A small, greasy patch ringed by charge is an awkward thing to bind. The oily part wants to be covered by side chains that shed water gladly, while the acidic groups beside it want a positive charge or a hydrogen bond, and a binder has to satisfy both within a few ångströms. That is the problem posed by our target, translation initiation factor IF-1 from Chlorobium luteolum, a small bacterial protein that helps start protein synthesis on the ribosome. Every structure and every binding effect I describe is computed; none has been measured.

The target's sequence, which may be one domain of the protein, is this: MAKEEAIEIEGVILEALPNAQFKVKLENSLEVLAHVSGKIRMHYIRILPGDKVKVQISPYDISKGRITYRYK

The binder is a nanobody, a single antibody domain that usually grips with three loops, CDR1, CDR2 and CDR3, carried on a framework. We start from this one: QVQLVQSGGGLVQAGGSLRLSCAASVRLSRIFYMGWYRQAPGKQRELVADIFIVGATIYADSGKGRFTISRDNAKNTVYLQMNRLKPEDTAVYYCHALLLGSSGEKAWGQGTQVTVSS

The two are predicted to dock like this:
């Protein structure tokens, strides 16, 4: 499956959505719906519009992503 | 490392058309997305268009409706068809790619000048 081929790409949070989802504009301007990783949740990292993040995306389903890191 | 070799470009009258080509040294199936950025003198580099491995495309507003990105997997080549060119499209156009793989390797082409005269 594509999990071993997941791509990490940088983006900026555009909007917070219900159920810990976010609209993210990636560095190539693609907009994706992303949820936070378990690591982000375990450390109670708050994510707000304008934050820079890393998003993990399957190359075979580019509509969705997973936020794995928030830059300071 | 992956090499991207650009061709096309040049001088064209406003309203004219050009097709840019970018050939990759690897199969396009190893590339997550490939496309173009452009940079005019005194301006920041900006996205023009990308095509993803799944075939989806994105376009910057500046070229929306006028530019079309496409690919030929057999030739490992991506094309940017630019129609109804305007003097504002004058810039150096850089092909770029993000490869599959955990390292997120990026490649850039050498750049090609597009000049649109009024």
């Amino acid at each position: 499956m594509a999990k071993e081929e997941a791509i990490e790409i940088e983006g900026v949070i555009l909007e917070a959505l219900p159920n810990a989802q976010f609209k993210v504009k990636l560095e190539n301007s693609l907009e994706v719906l992303a949820h936070v990783s378990g690591k982000i949740r375990m450390h109670y990292i708050r994510i707000l519009p304008g934050d820079k993040v890393k998003v993990q995306i399957s190359p075979y389903d580019i509509s969705k992503g997973r936020i794995t890191y928030r830059y300071k | 490392q992956v090499q991207l070799v650009q061709s096309g470009g040049g001088l064209v009258q406003a309203g004219g058309s050009l097709r840019l080509s970018c050939a990759a040294s690897v199969r396009l199936s190893r590339i997550f997305y490939m496309g173009w950025y452009r940079q005019a003198p005194g301006k920041q580099r900006e996205l023009v268009a990308d095509i993803f491995i799944v075939g989806a495309t994105i376009y910057a507003d500046s070229g929306k409706g006028r530019f079309t990105i496409s690919r030929d997997n057999a030739k490992n080549t991506v094309y940017l068809q630019m129609n109804r060119l305007k003097p504002e499209d004058t810039a150096v156009y850089y092909c770029h790619a993000l490869l599959l793989g955990s390292s997120g390797e990026k490649a850039w082409g050498q750049g090609t000048q597009v000049t649109v005269s009024s």

Residues are numbered sequentially along each chain. On the target, the oily surface comes from I7, I9, L30, P59, Y60 and I62, with the acids E8 and E27 and the polar N28 close by. In the starting model, the binder's F32 in CDR1 packs against I7, P59 and I62, and its neighbor Y33 against I9 and N28. From CDR2, F52, I53, V54 and I58 cover L30, P59, Y60, I62 and N28 between them. From CDR3, L100 rests on I7 and P59, while K106 forms a salt bridge with E27. Framework residue Y37 hydrogen-bonds to E27's backbone. This is our first incumbent, and each trial changes whichever design is the incumbent at that moment.

Trial 1 is V54N + I58K, two mutations in CDR2. The modelled interaction gets weaker, and the incumbent stays. Before the change, V54 packs on the target's Y60 and I62, and I58 on N28 and L30. Afterwards the prediction can't place the variant reliably, so there are no new contacts to read. A likely reason is that both mutations put polar or charged groups where oily ones were packed, though the pair can't tell us which matters more.

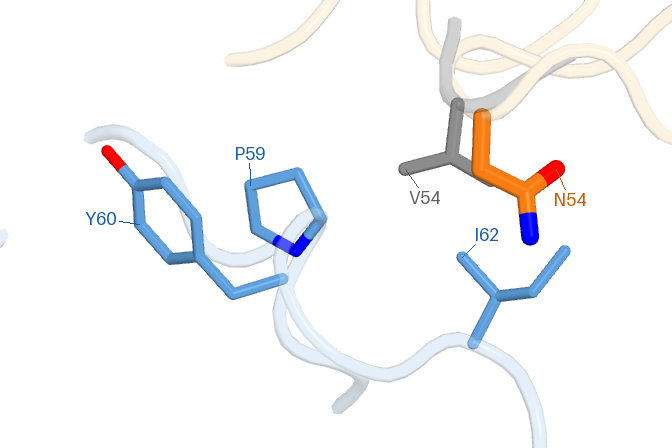
V54N in close-up, with the old side chain in gray, the new one in orange and the target's P59, Y60 and I62 in blue. The close-ups each come from a single predicted structure, whose polar contacts are dashed; only those that persist from model to model count as bonds in the text.

Trial 2 combines I58N in CDR2 with G101S in CDR3. The modelled interaction gets far weaker, so we keep the incumbent. I58 had its packing on N28 and L30; G101 only grazed I7. Again the variant has no trustworthy placement. Asparagine's polar side chain is probably a poor stand-in for isoleucine beside L30, but G101S may share the blame.

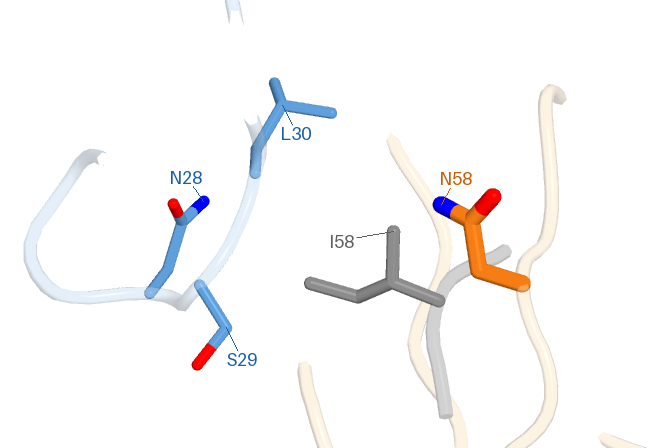
I58N in close-up, with the target's N28, S29 and L30.

Trial 3 is L98R + S102R, both in CDR3. Here the modelled interaction gets stronger, and the double mutant becomes the incumbent. L98 had made only slight contact with I7 and I9, and S102 had no lasting contact at all. Now R98 packs on I7 and its side chain hydrogen-bonds to the backbone of E8. R102 packs on E8, forms a salt bridge with it, and pairs with it backbone to backbone. F52 also gains contact with N28, while L100 loses I7. Positive charge beside an acid is the natural explanation, but the two arginines arrive together and must share the credit.

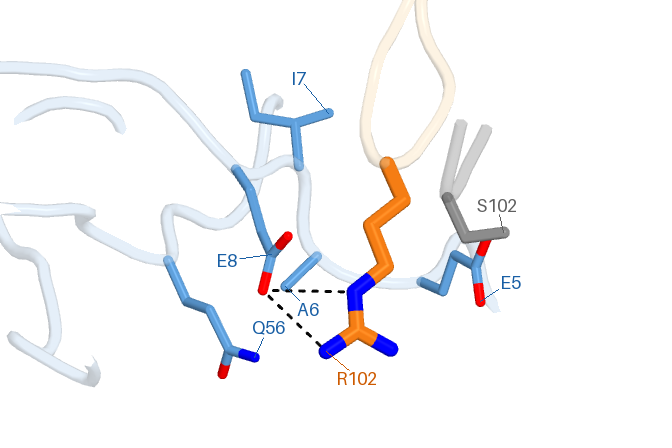
S102R in close-up, with the target's E5, A6, I7, E8 and Q56.

Trial 4 brings V54F in CDR2 together with K106N in CDR3. The modelled interaction gets weaker, and both mutations are dropped. F54 packs on P59 and Y60 but gives up I62. N106 keeps only a light touch on E27, where K106 had a salt bridge. F32 picks up I57 and S58, and L100 picks up E5, while F52 loses N28. Asparagine carries no charge to answer E27, which may outweigh those gains, though V54F could also be contributing.

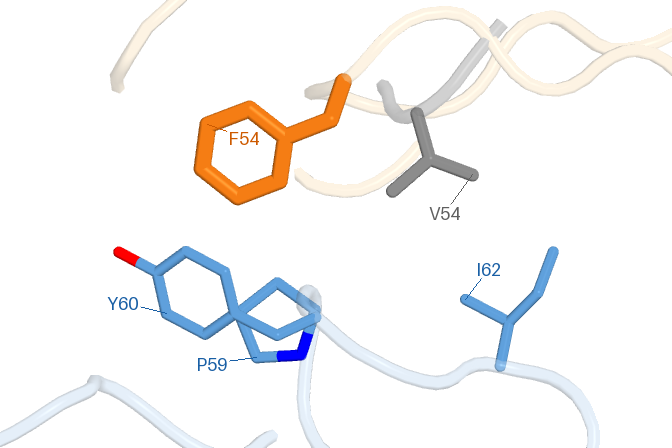
V54F in close-up, with the target's P59, Y60 and I62.

Trial 5 pairs F32D in CDR1 with R102S in CDR3. The modelled interaction gets far weaker, and the incumbent survives. F32 had been lying on I7, P59 and I62, and R102 had been holding E8 by salt bridge, packing and backbone. The variant's own pose is too uncertain to interpret. Aspartate offers a negative charge to an oily surface, and serine removes a positive one from beside an acid, so either change could plausibly hurt.

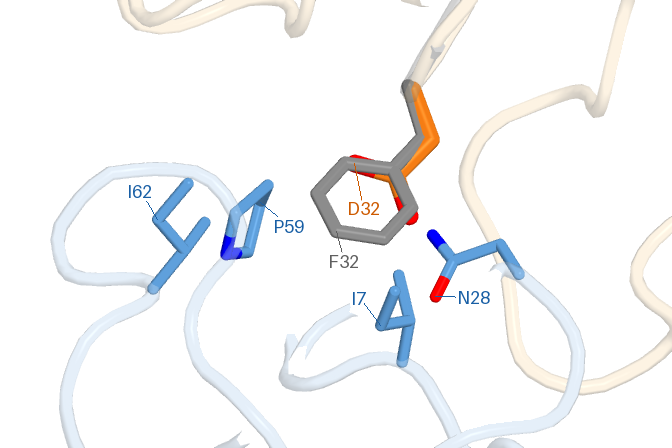
F32D laid onto the earlier design's pose, with the target's I7, N28, P59 and I62.

Trial 6 is a single mutation, F52Y, in CDR2. The modelled interaction is essentially unchanged, so the incumbent stays. Y52 still packs on L30 and I62, but its packing on N28 is replaced by a hydrogen bond to that residue. Tyrosine keeps the aromatic ring and adds a polar hydroxyl, and the exchange appears to be an even one.

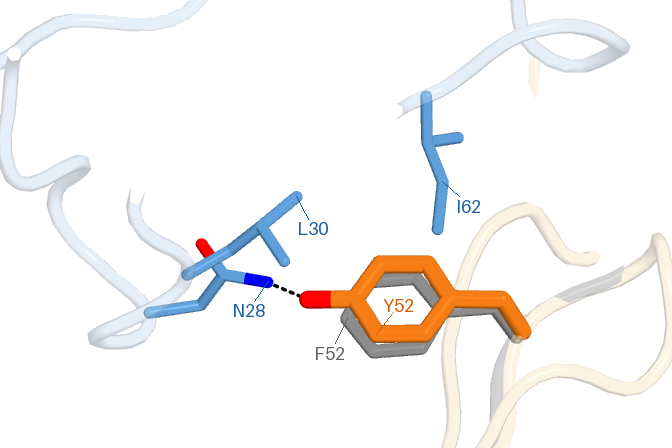
F52Y in close-up, with the target's N28, L30 and I62.

Trial 7 joins V54N in CDR2 to L100A in CDR3. The modelled interaction gets far weaker, and neither mutation is kept. V54 had covered Y60 and I62, and L100 had packed on P59. No dependable pose emerges for the variant. One side chain turns polar and the other shrinks, so a loss of oily cover is the likely theme, with the shares unknown.

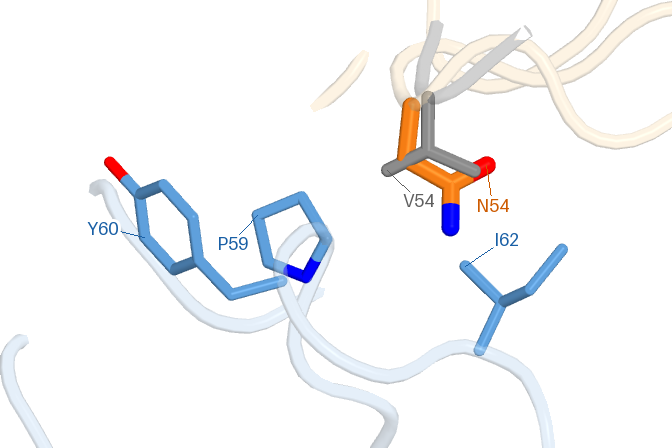
V54N in close-up on this incumbent, with the target's P59, Y60 and I62.

Trial 8 alters two neighbors in CDR1, F32P + Y33H. The modelled interaction gets far weaker, and we go back to the incumbent. F32 had packed on I7, P59 and I62, and Y33 on N28. The new arrangement can't be predicted with confidence. Proline has no aromatic ring to spread over that oily surface, which may explain much of the loss, but Y33H isn't separated from it.

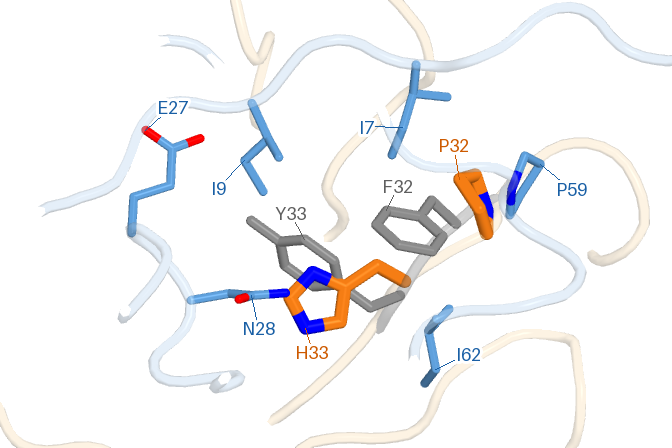
F32P and Y33H laid onto the earlier design's pose, with the target's I7, I9, E27, N28, P59 and I62.

Trial 9 tests R98V alone, in CDR3. The modelled interaction holds level, and the incumbent keeps R98. V98 just brushes I7 and I9, so the packing on I7 and the hydrogen bond to E8's backbone are gone. R102 also loses its backbone pairing with E8 and its packing there, and F52 loses N28. In return, L47 packs on N28 and D50 hydrogen-bonds to it. Those new contacts may offset the losses, and valine's oily side chain seems tolerable near I7 and I9.

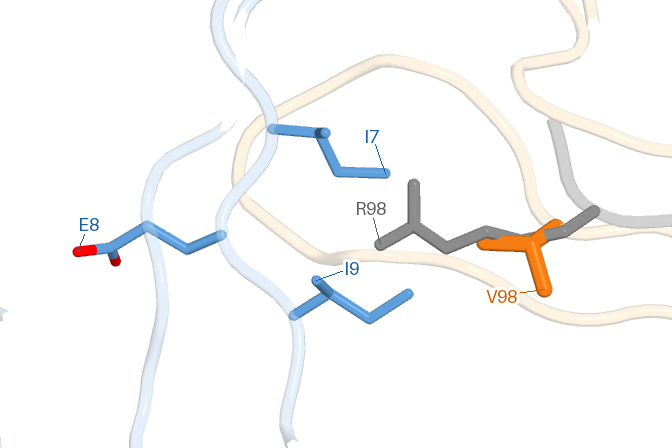
R98V in close-up, with the target's I7, E8 and I9.

Trial 10 is Y33T + F52L, one mutation in CDR1 and one in CDR2. The modelled interaction gets weaker, and the incumbent stands. T33 makes no lasting contact, where Y33 had packed on N28. L52 keeps I62 but loses N28 and L30. V54 lets go of I62 as well, and F32's new contact with I57 doesn't make up the difference. Both replacements are smaller and lack a ring, so reduced cover is a fair guess.

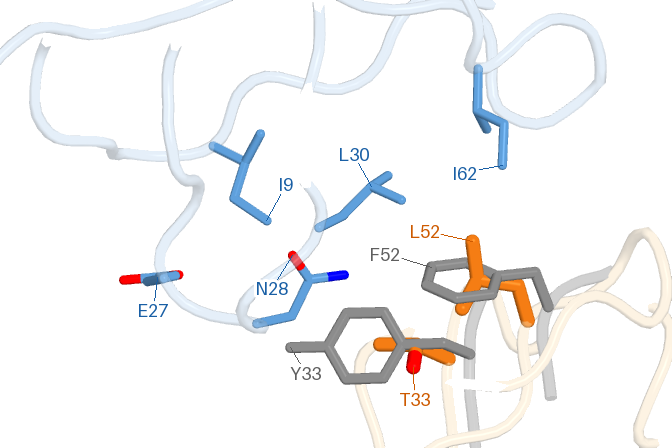
F52L and Y33T in close-up, with the target's I9, E27, N28, L30 and I62.

Trial 11 is L100Q by itself, in CDR3. The modelled interaction gets far weaker, and L100 stays. Leucine had packed on P59; glutamine only skims E5, I7 and P59, and R102 loses its backbone hydrogen bond with E8. With just one mutation, the loss belongs to this position: a polar amide is probably a poor partner for that oily surface.

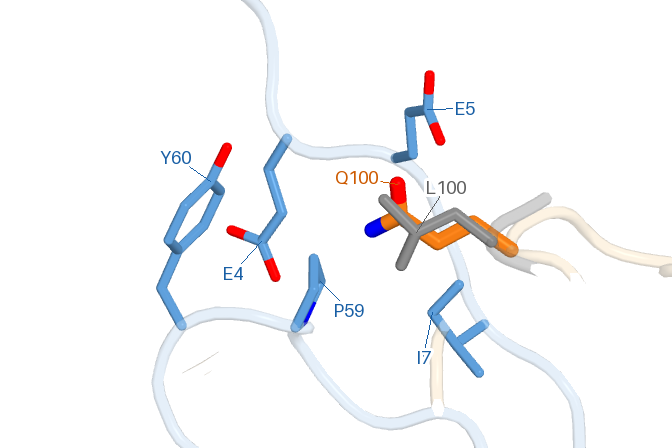
L100Q in close-up, with the target's E4, E5, I7, P59 and Y60.

Trial 12 couples R30D in CDR1 with I58L in CDR2. The modelled interaction gets stronger, and this becomes the incumbent. In the previous incumbent, I58 makes only faint contact with N28; L58 packs on S29 and L30, while V54 loses I62. Residue 30 has no lasting contact with the target before or after, so the contacts say nothing about its share. Leucine is as oily as isoleucine but differently branched, which may suit L30 better.

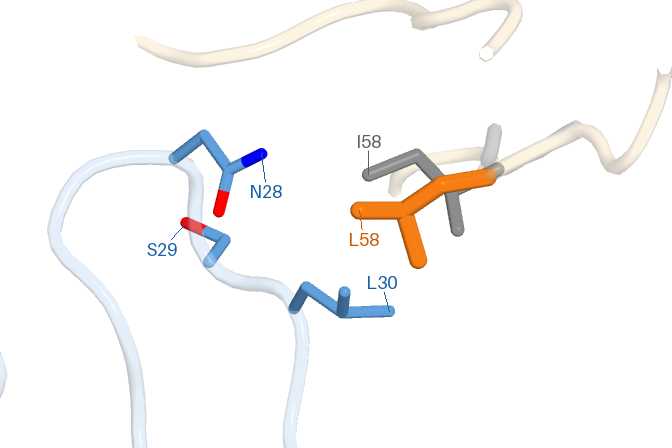
I58L in close-up, with the target's N28, S29 and L30.

Trial 13 is F52M, alone in CDR2. The modelled interaction gets stronger again, and M52 enters the incumbent. Oddly, M52 itself touches less: it packs on L30 but no longer on I62. The gains are next door, where Y33 now packs on E27 and hydrogen-bonds to it, and D50 hydrogen-bonds to N28. Methionine is oily but has no bulky ring, which perhaps gives those neighbors room.

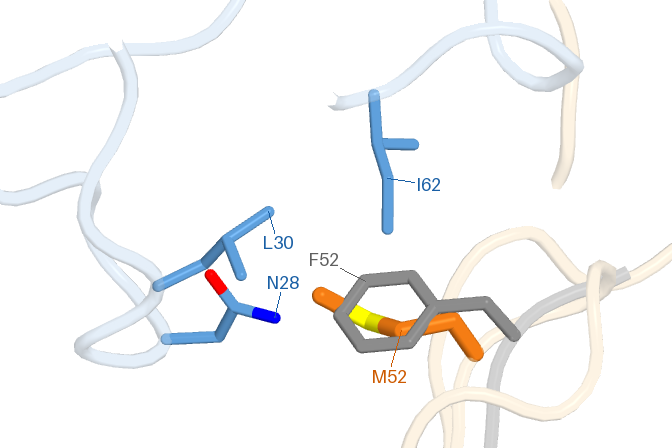
F52M in close-up, with the target's N28, L30 and I62.

Trial 14 puts I53G in CDR2 alongside G101L in CDR3. The modelled interaction gets far weaker, and the incumbent is retained. I53 had packed on P59 and Y60, while G101 had merely grazed I7. The variant's pose isn't reliable enough to read. Glycine has no side chain to cover P59 and Y60, a likely cost, but the effect of G101L remains unknown.

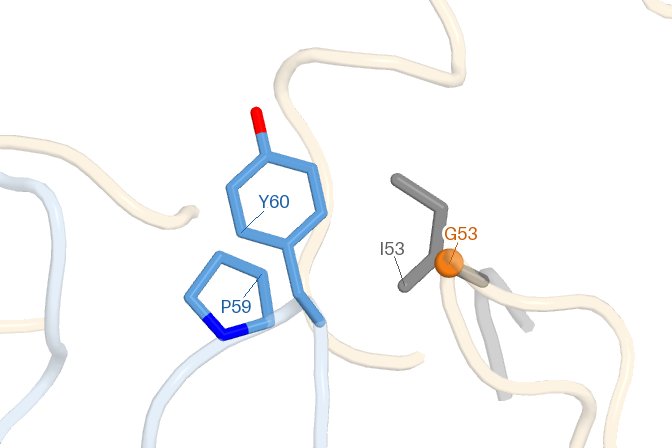
I53G in close-up, with the target's P59 and Y60.

Trial 15 takes M52F + V54N, both in CDR2. The modelled interaction gets far weaker, and both are discarded. F52 regains I62 alongside L30, yet N54 only lightly meets P59 and I62, where V54 had packed on Y60 and I62. Contacts fade nearby too: F32 loses P59, Y33 its packing on E27, and I53 loses Y60. Phenylalanine at 52 already served in an earlier incumbent, so polar N54 probably adds to the damage.

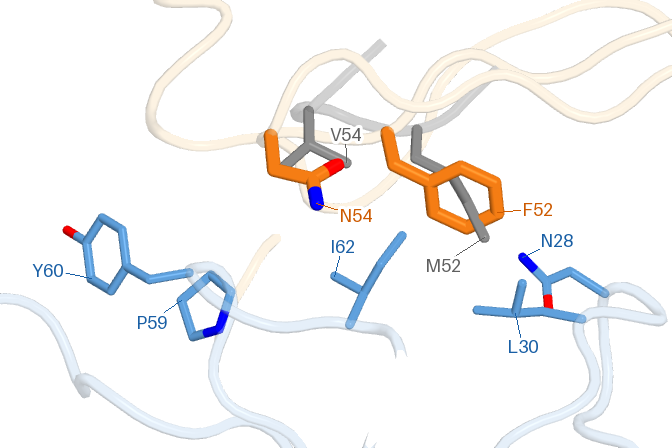
M52F and V54N in close-up, with the target's N28, L30, P59, Y60 and I62.

Trial 16 sets I53Y in CDR2 beside L100I in CDR3. The modelled interaction gets weaker, and the incumbent holds. Y53 keeps Y60 but loses P59. I100 keeps P59 and even adds I7. Meanwhile R98 trades I7 for I9, and R102 loses its backbone hydrogen bond with E8. The bulkier, more polar tyrosine may fit less well on P59, but the pair leaves this unsettled.

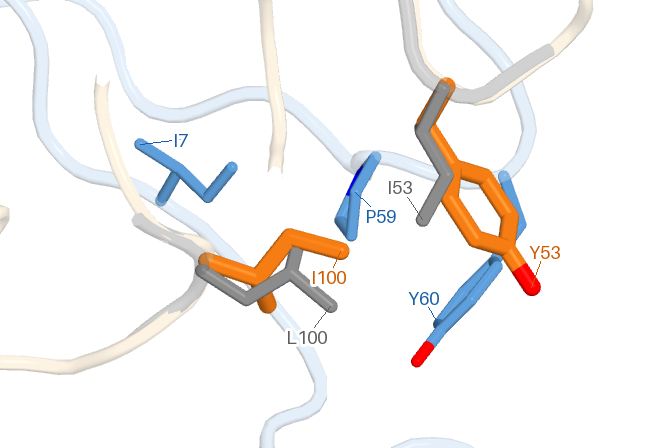
L100I and I53Y in close-up, with the target's I7, P59 and Y60.

Trial 17 is L58N in CDR2 plus R102S in CDR3. The modelled interaction gets weaker, and neither is carried forward. N58's side chain hydrogen-bonds to the backbone of N28, but the packing on N28 and L30 disappears. S102 has no steady contact, so the salt bridge and everything else R102 made with E8 are lost, and R98 loses I7. One new hydrogen bond seems not to repay the lost charge pairing and oily cover together.

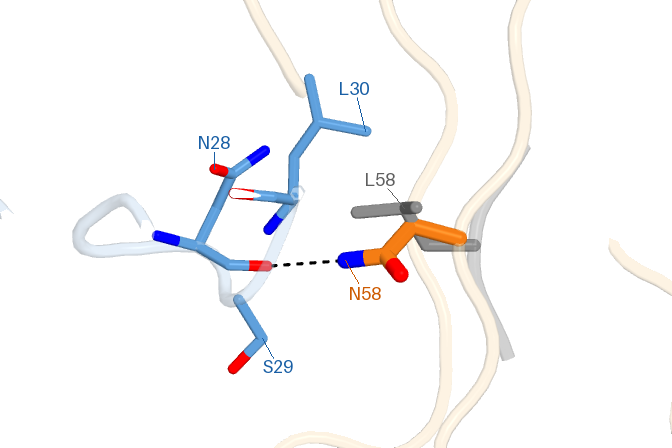
L58N in close-up, with the target's N28, S29 and L30.

Trial 18 joins I53P and L58F, both in CDR2. The modelled interaction gets far weaker, and the incumbent remains. P53 has no lasting contact, so P59 and Y60 lose that cover. F58 packs on S29 but leaves N28 and L30. L47 gains N28, while D50 loses its hydrogen bond there and R102 keeps its salt bridge with E8 but not its packing or backbone pairing. Phenylalanine is larger than leucine and may fit badly here, though I53P could be just as costly.

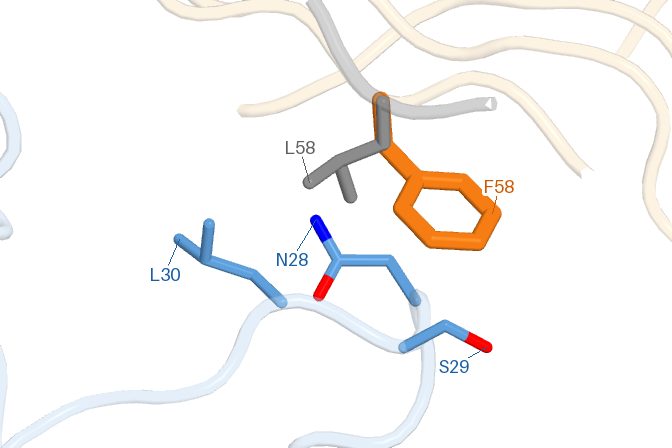
L58F in close-up, with the target's N28, S29 and L30.

The best design overall is therefore the one from trial 13, carrying R30D, F52M, I58L, L98R and S102R. Its modelled interaction is far stronger than the starting design's, and its predicted interface is moderately confident. Its sequence is: QVQLVQSGGGLVQAGGSLRLSCAASVRLSDIFYMGWYRQAPGKQRELVADIMIVGATLYADSGKGRFTISRDNAKNTVYLQMNRLKPEDTAVYYCHARLLGRSGEKAWGQGTQVTVSS

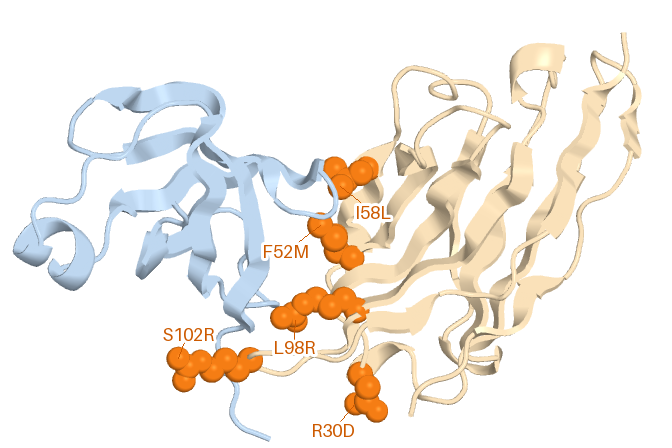
The whole final complex, with the target in pale blue, the binder in pale orange and the side chains that differ from the start as orange spheres.

So what does this target want? The predictions favor an oily core on the binder. L100 has the clearest case, since glutamine alone does great harm there, and alanine and isoleucine also appear only in losing pairs. F32 covers I7, P59 and I62, and both aspartate and proline come with large losses. V54 and I53 cover P59, Y60 and I62; every replacement tried at either loses, though always with a partner mutation. At 58, leucine beside L30 looks best, while lysine, asparagine and phenylalanine all sit in weaker variants. At 52, methionine beats phenylalanine, tyrosine merely equals it, and leucine falls short in company with Y33T.

Around that core, the predictions favor matching the target's acids. R102 answers E8, and both returns to serine lose, though never tested alone. K106 answers E27, with the same caveat for asparagine. R98 is more negotiable, because valine does about as well. Y33 is worth keeping for E27 and N28, though its replacements were never isolated. Positions 30 and 101 remain open questions. What to avoid, then, is a polar or shrunken side chain over the oily patch, and giving up positive charge beside E8 and E27.